The target, an H-type lectin domain-containing protein from Streptomyces: MRITAERLRAGLLTGTVSITPAESVSATGSLFTGTYLRGTATVSFPVGTFTETPRIFLTGRSSVPGVLLEVNYTDQSENGMTVVIARQTSTLTVVDWLAVAA

The starting design, a minibinder of 87 residues: SNSNIMTLEKLREAGEALLEAARGIIEDAREDGMDPDDVAELERDADRFEASINRKLAAAAKNPALIPQAFRQFFQMYRDIQDKILS

In silico complex, binder last:
Amino acid sequence: MRITAERLRAGLLTGTVSITPAESVSATGSLFTGTYLRGTATVSFPVGTFTETPRIFLTGRSSVPGVLLEVNYTDQSENGMTVVIARQTSTLTVVDWLAVAA
Amino acid sequence: SNSNIMTLEKLREAGEALLEAARGIIEDAREDGMDPDDVAELERDADRFEASINRKLAAAAKNPALIPQAFRQFFQMYRDIQDKILS
Repeated sequence: MRITAERLRAGLLTGTVSITPAESVSATGSLFTGTYLRGTATVSFPVGTFTETPRIFLTGRSSVPGVLLEVNYTDQSENGMTVVIARQTSTLTVVDWLAVAA
Repeated sequence: SNSNIMTLEKLREAGEALLEAARGIIEDAREDGMDPDDVAELERDADRFEASINRKLAAAAKNPALIPQAFRQFFQMYRDIQDKILS
């Protein structure tokens, strides 16, 4: 007898986005003052995967490690999120993500 | 804060969540009548996954640059178990 595993019903989803940051941003802040490049990617979760905003875990990787200023998310909900990165260079950055039901 | 960078604690939480999910789908397969020998192999896979999580957390504690690779490896080990159940 074969089991059909349904990722959506397990309340766990994972994926990858690739971002080349290009938006120049000038910032004055407690951790960084200067100019950096910002990039975003929108992730949509299939309808019904989560009944409320999931816990989100991110990690970034690229061919030039060590110059990544920020990997984060915003606008998170049961339907998706916006992944945000910040770097000093326009280097392609891959973000692996995991979303887990709260 | 809206800033969320992968830390050692977050890596641990991610690994624990993935392991729990893996053990859950193995239990679902058992309840659906999967061959007991196949279930036993999957249980050993889950045990190896747990051991890998502990080793990689210990390594990442000494060298945080290993955190992104460890996260990807946890995800791949989960997917390997899931794929065996689906195949």

The site lies mostly on the target's strands, where L12, F57, L98 and V100 offer a nonpolar surface, accompanied by polar T14 and T59 and charged R61 and D96. Target R9, A10 and G11 form an adjoining loop. Every structure and binding effect described here is computed, and none has been measured.

From binder helix 1, E13 and A14 rest on target F57, A17 on V100, and L18 on L12 and L98. From binder helix 3, F71 lies across target F57, T59, D96, W97 and L98, R72 forms a salt bridge with D96, F75 meets T14, and Y78 meets L12. The binder's N-terminal loop adds contacts through N2, N4 and M6. Each mutant is compared with the parent sequence, meaning the best design so far.

The first mutant combines D28E and Q82E, and predicted binding stays about the same. Binder D28 in helix 1 only grazes target I3, whereas the longer glutamate forms a salt bridge with target R7. In helix 3, binder position 82 goes from no lasting contact to a faint one with target L8. Exposed salt bridges compete with water, which may be why this one brings no clear benefit. Neither edit is kept.

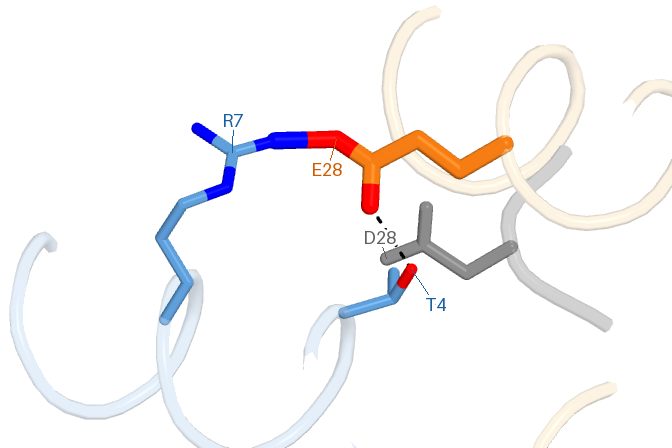
Binder edit D28E is shown with the old side chain in gray, the new one in orange, and target T4 and R7 in blue. Each close-up shows one of several predicted models, with close polar atoms joined by dashes; the text goes by what most predictions agree on, which may be fewer bonds.

N4S leaves the design about as likely to bind, by the model. The asparagine in the binder's N-terminal loop rests against target Y73, while the shorter serine finds no regular partner. That contact appears dispensable, and the parent sequence is unchanged.

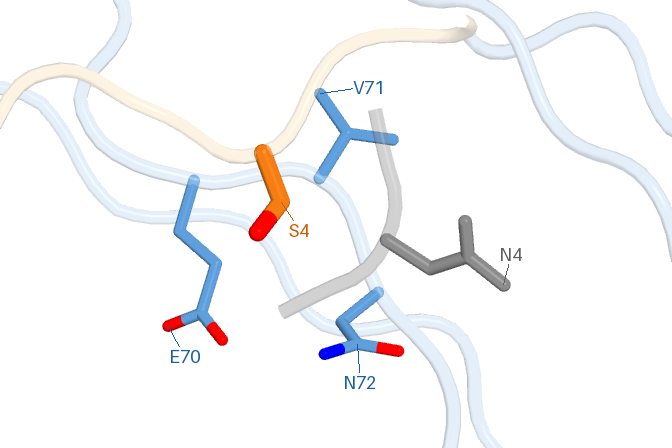
Binder edit N4S appears near target E70, V71 and N72, with the old binder superposed on the new pose.

Together, A21Y and Q82D are predicted to boost binding. Binder A21 in helix 1 scarcely reaches target L12, but tyrosine lies against target R9, G11 and L12 and forms a hydrogen bond to the G11 backbone. Binder position 82 has no lasting contact before or after. Elsewhere, binder F75 gains target W97, and binder L86 loses target A5. The ring's coverage of the target loop is a plausible explanation, although this mutant cannot separate the two edits. Both enter the parent sequence.

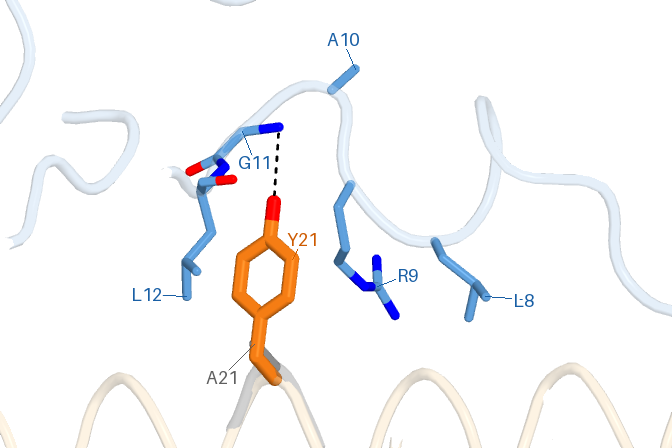
Binder edit A21Y is shown with target L8, R9, A10, G11 and L12.

With D82A, the model finds no appreciable change in binding. Neither aspartate nor alanine holds a contact with the target, so the charge at binder position 82 seems unimportant. Binder Y21 also loses its hydrogen bond to target G11, suggesting that this bond is not essential. The parent sequence retains D82.

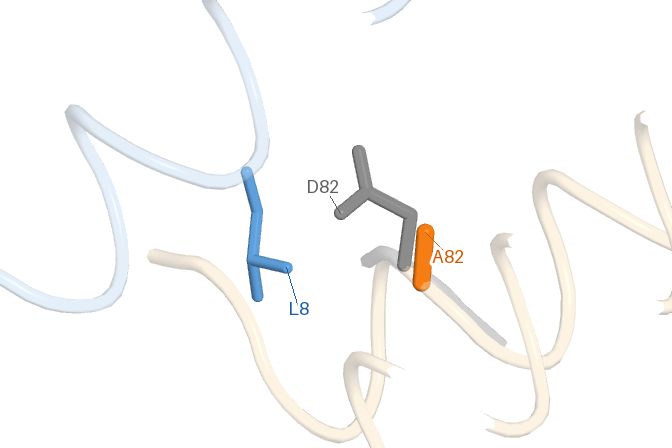
Binder edit D82A is shown with target L8.

A14Y makes the design less likely to bind, by the model. Alanine in binder helix 1 sits on target F57, and tyrosine reaches both F57 and L98. However, three other residues of that helix lose contacts: A17 with target V100, L18 with target L12, and Y21 with target G11. The bulky ring probably props the helix away from the surface, gaining contact at its neighbors' expense. A14 stays.

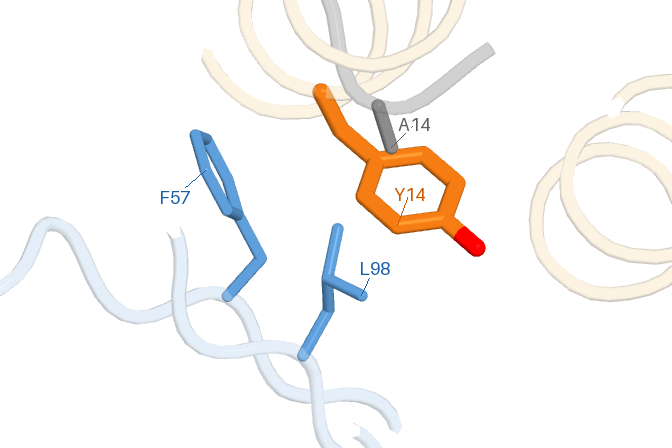
Binder edit A14Y appears beside target F57 and L98.

The N4A mutant is predicted to bind much as the parent sequence does. Binder N4 only brushes target V71, while alanine meets target L68 and its backbone forms a hydrogen bond with that of target G60. The binder also repositions, bringing its R72 and R79 into salt bridges with target D96 and E6 and its Y78 against target L8, while its F75 leaves target W97. These added contacts yield no clear advantage, and the edit is dropped.

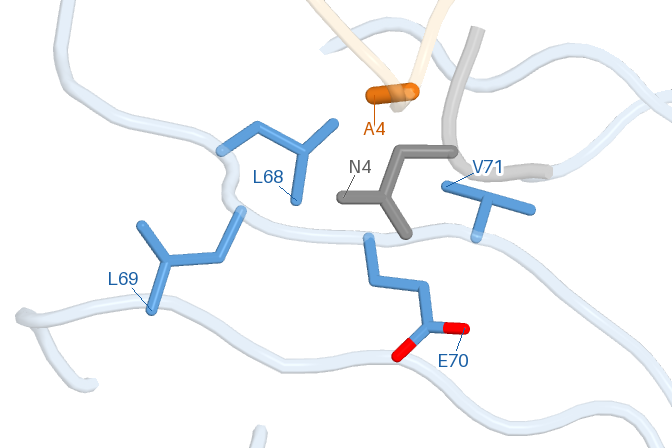
Binder edit N4A is shown with target L68, L69, E70 and V71.

S3Y has little effect on predicted binding. Binder S3 lightly touches target E70 and V71, whereas tyrosine spreads over target V67, L68 and L69. Binder M6 and Y21 gain target L58 and A10, respectively, and binder R72 pairs with target D96. In exchange, the hydrogen bond to target G11 disappears, as does the contact of binder Y78 with target L12. Gains and losses may cancel, and S3 remains.

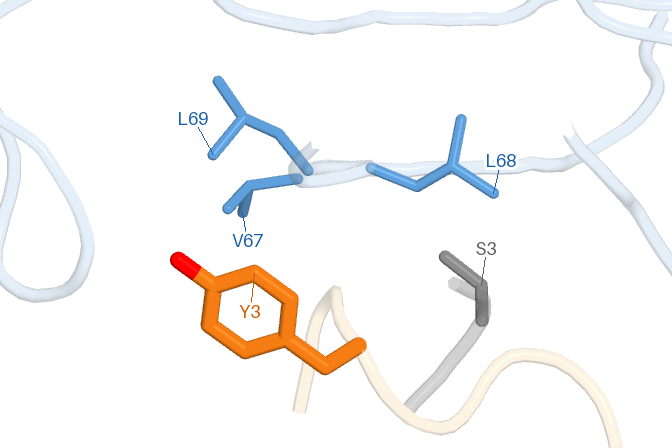
Binder edit S3Y appears with target V67, L68 and L69, the old binder overlaid on the new pose.

The pair E13Q and I25E is predicted to diminish binding. Both lie in binder helix 1, where position 13 rests on target F57 with either side chain. Binder I25 contacts target L8, but glutamate instead lies against target R9 and forms a salt bridge with it. Binder N4 gains target Y73, and binder F75 loses target W97. An ion pair may be a poor substitute for nonpolar packing here, though the lost charge at position 13 could also matter. Both edits are discarded.

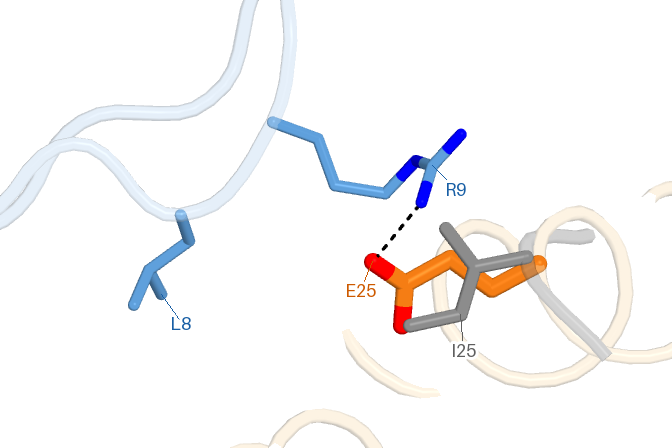
Binder edit I25E is shown with target L8 and R9.

By the model, the Y21Q mutant is less likely to bind. Tyrosine covers target R9, G11 and L12 and bonds to the G11 backbone, while glutamine keeps only L12. Binder F71 also loses target W97, and binder N4 gains target Y73. This single edit shows that position 21 matters to the prediction, perhaps because a flat ring settles against the loop better than a flexible, polar amide. Y21 is retained.

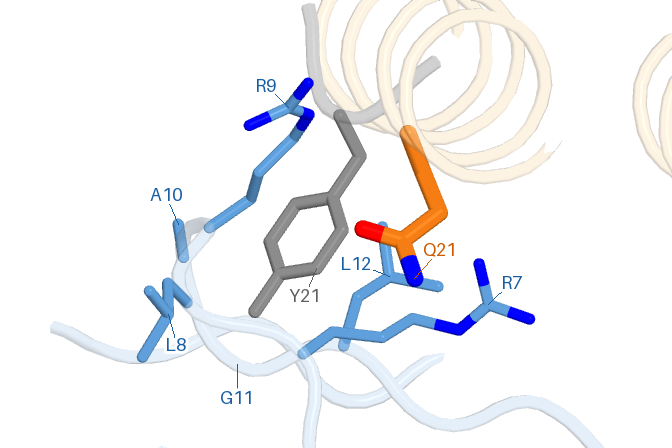
Binder edit Y21Q appears alongside target residues R7 through L12.

F75L is predicted to boost binding greatly. Phenylalanine in binder helix 3 touches target T14, W97 and L98, whereas leucine touches only L98. The lost contacts do not by themselves explain the gain. One inference is that the rigid ring is too large for this space, and that a smaller nonpolar side chain lets the helix sit more comfortably. L75 joins Y21 and D82 in the parent sequence.

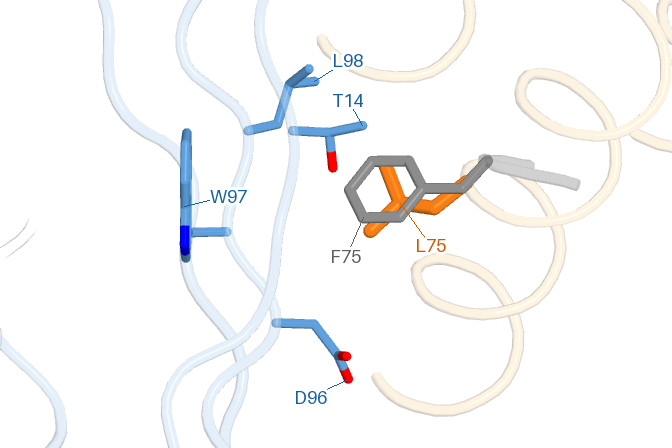
Binder edit F75L is shown with target T14, D96, W97 and L98.

Combining N4H with Y21H leaves predicted binding essentially level. Binder position 4 loses target V71, position 21 gives up target R9 and G11 but keeps L12, and binder R79 gains target T14. Histidine thus retains the same partner as glutamine did, without an evident penalty. An aromatic ring may be what counts at position 21, although the second edit and the different parent sequence blur the comparison. Neither edit is adopted.

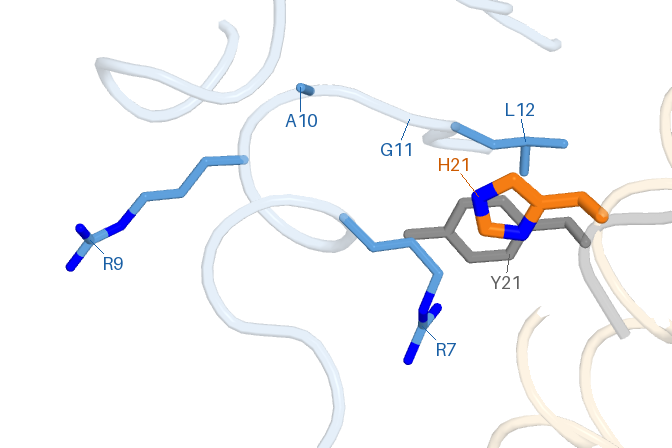
Binder edit Y21H appears with target R7, R9, A10, G11 and L12.

A mutant carrying N2S and D28E is about as likely to bind as the parent sequence, by the model. Binder position 2 keeps its backbone hydrogen bond to target N72, an interaction that need not depend on the side chain. Binder position 28 has no persistent partner with either acidic residue. The interface is scarcely altered, and the parent sequence stands.

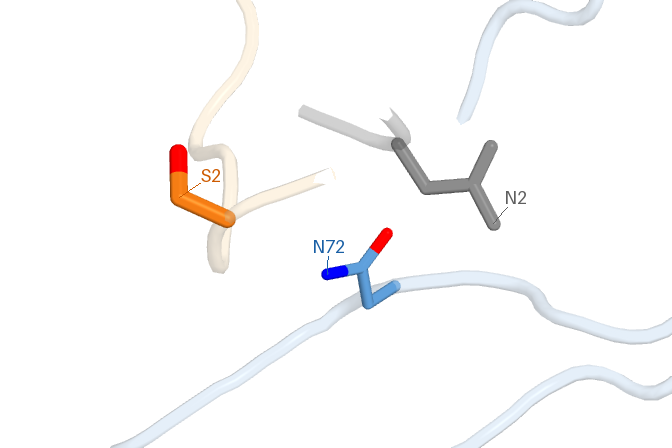
Binder edit N2S is shown with target N72, the old binder superposed on the new pose.

N2S paired with L18R is predicted to diminish binding sharply. Binder L18 lies against target L12 and L98, but arginine keeps only L12, and binder position 2 loses its bond to target N72. The binder shifts, bringing its D28 and D32 against target R7, with D32 forming a salt bridge. Since N2S is tolerated in the preceding mutant, suspicion falls on L18R, which would place a charge among leucines that cannot compensate for its loss of water. Both edits are rejected.

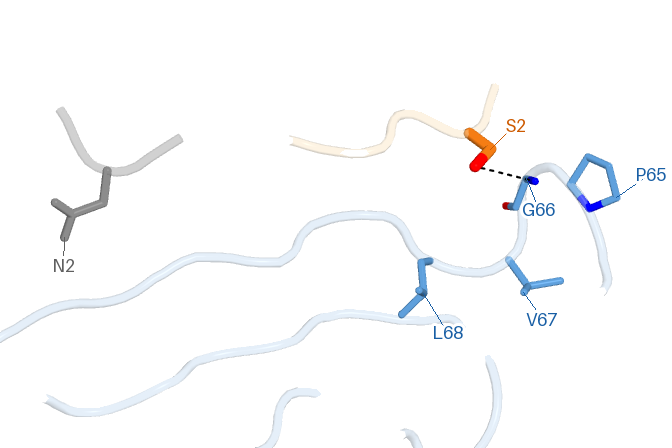
Binder edit N2S appears with target P65, G66, V67 and L68, the old binder overlaid on the new pose.

D28E alone makes no clear difference to modelled binding. Aspartate has no steady partner, while glutamate reaches target L8, and binder Y21 gains target V100. This agrees with the other mutants containing D28E: lengthening the acid can add a contact without improving the prediction. D28 stays.

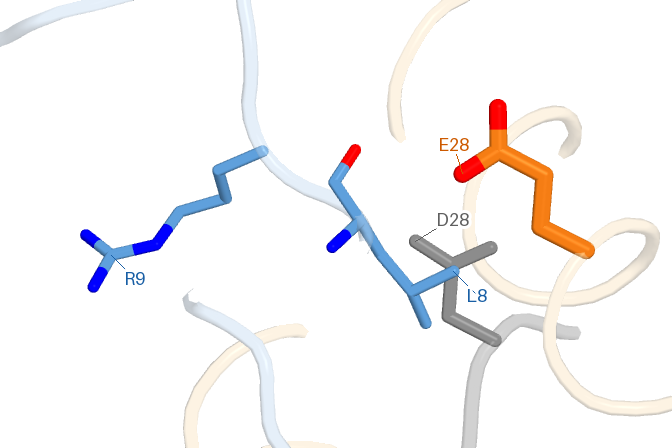
Binder edit D28E is shown with target L8 and R9.

With N4R and L75F, the design is far less likely to bind, by the model. Binder N4 rests on target V71, whereas arginine lies against target E70, forms a salt bridge with it, and bonds backbone to backbone with V71. The restored phenylalanine adds target T14 to its contact with L98, and binder M6 and Y21 gain target L58 and V100. Reversing the favorable F75L edit probably outweighs these additions, though a cost from N4R cannot be excluded. The parent sequence is kept.

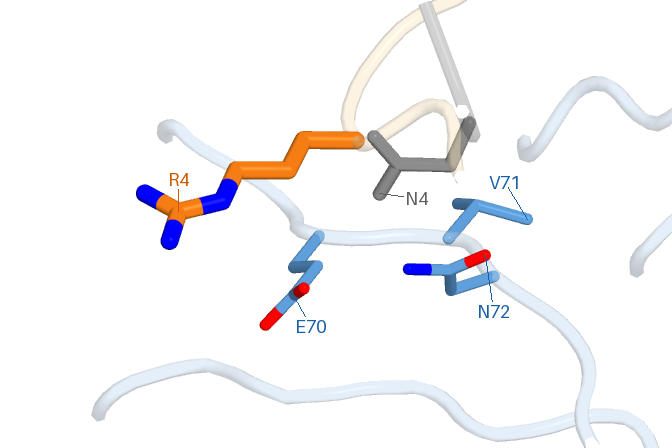
Binder edit N4R appears beside target E70, V71 and N72.

The combination of N2S and L75Y is predicted to diminish binding severely. Tyrosine leaves target L98, the leucine's partner, for target L12 and T14, and binder position 2 releases target N72. In the altered pose, binder Y21 bonds to the backbone of target A10 and binder R72 pairs with target D96, but binder R79 approaches the similarly charged target R7. Although N2S is also present, the result fits the idea that an aromatic ring crowds position 75. Neither edit goes forward.

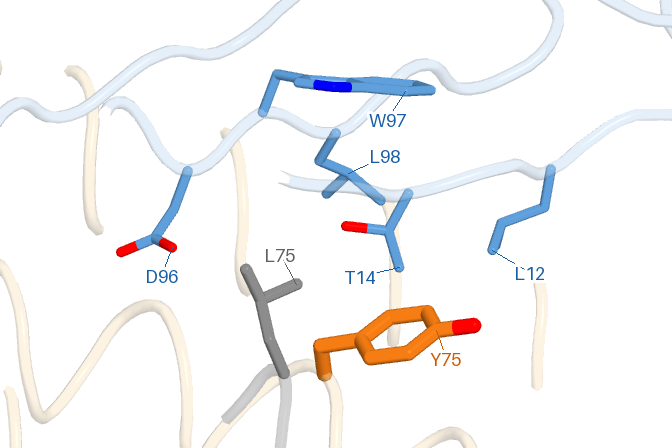
Binder edit L75Y is shown with target L12, T14, D96, W97 and L98.

E20K and Y78F together leave the modelled likelihood of binding about where it was. Binder position 20 has no regular target contact with either charge, and position 78 rests on target L12 with either ring. The tyrosine hydroxyl therefore seems unnecessary there. The parent sequence keeps E20 and Y78.

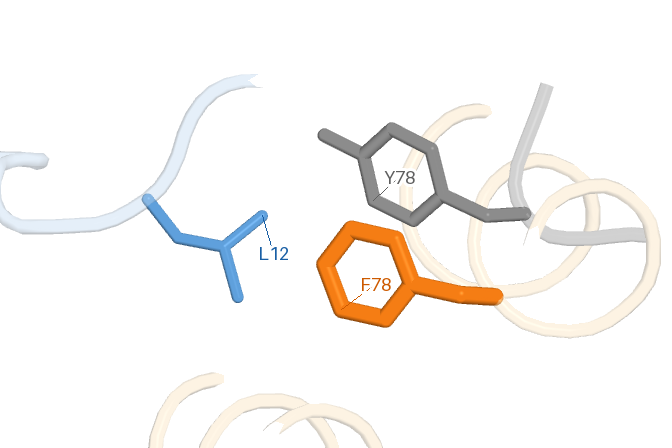
Binder edit Y78F appears next to target L12.

For L18M, predicted binding is roughly unchanged. Binder L18 contacts both target L12 and L98, while methionine retains only L98. Arginine also keeps just one of these partners, so the contrast suggests that nonpolar character matters more here than touching both leucines. L18 remains.

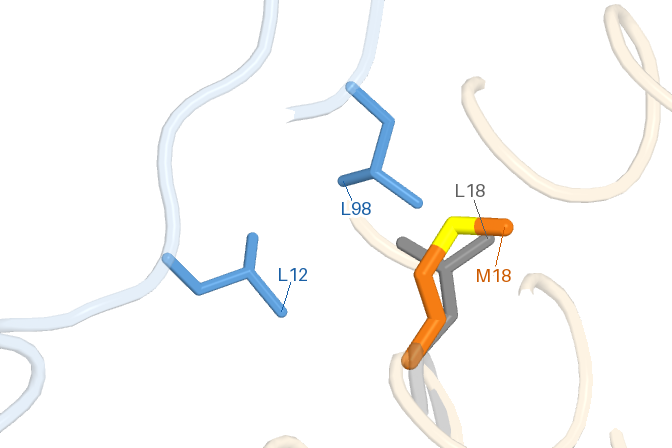
Binder edit L18M is shown with target L12 and L98.

The best design of the series carries A21Y, F75L and Q82D. By the model, it is far more likely to bind than the starting design, and its interface is predicted with confidence.

Its sequence is: SNSNIMTLEKLREAGEALLEYARGIIEDAREDGMDPDDVAELERDADRFEASINRKLAAAAKNPALIPQAFRQFLQMYRDIDDKILS

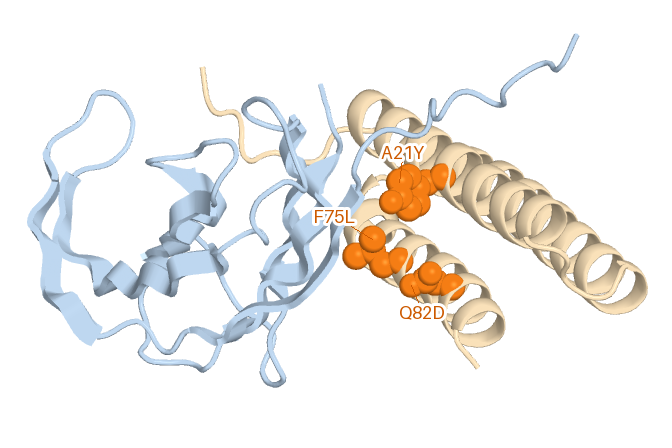
The whole final complex is shown with the target in pale blue, the binder in pale orange, and the side chains that differ from the start as orange spheres.

Against this target, the predictions favor two helices fitted closely over the nonpolar surface of target L12, F57, L98 and V100. On binder helix 1, they favor a small residue at position 14 against target F57, leucine or methionine at 18 against target L98, and a ring at 21 beside target L12, where tyrosine is carried forward and histidine appears tolerated. Binder E13 and I25 are best retained, since changing them together lowers predicted binding.

On binder helix 3, the clearest preference is for leucine at position 75, against target L98. Either tyrosine or phenylalanine serves at 78. Binder F71 spans target F57, T59, D96 and L98, and binder R72 lies against target R61 and D96, although no mutant tests either position.

The predictions argue against aromatic bulk at binder positions 14 and 75, glutamine at 21 and, less certainly, charge at 18 or 25. Extra contacts from the binder's N-terminal loop or position 28 bring no evident gain, even when they include salt bridges. What the model favors is side chains of suitable size and nonpolar character on the two helical faces that meet the target.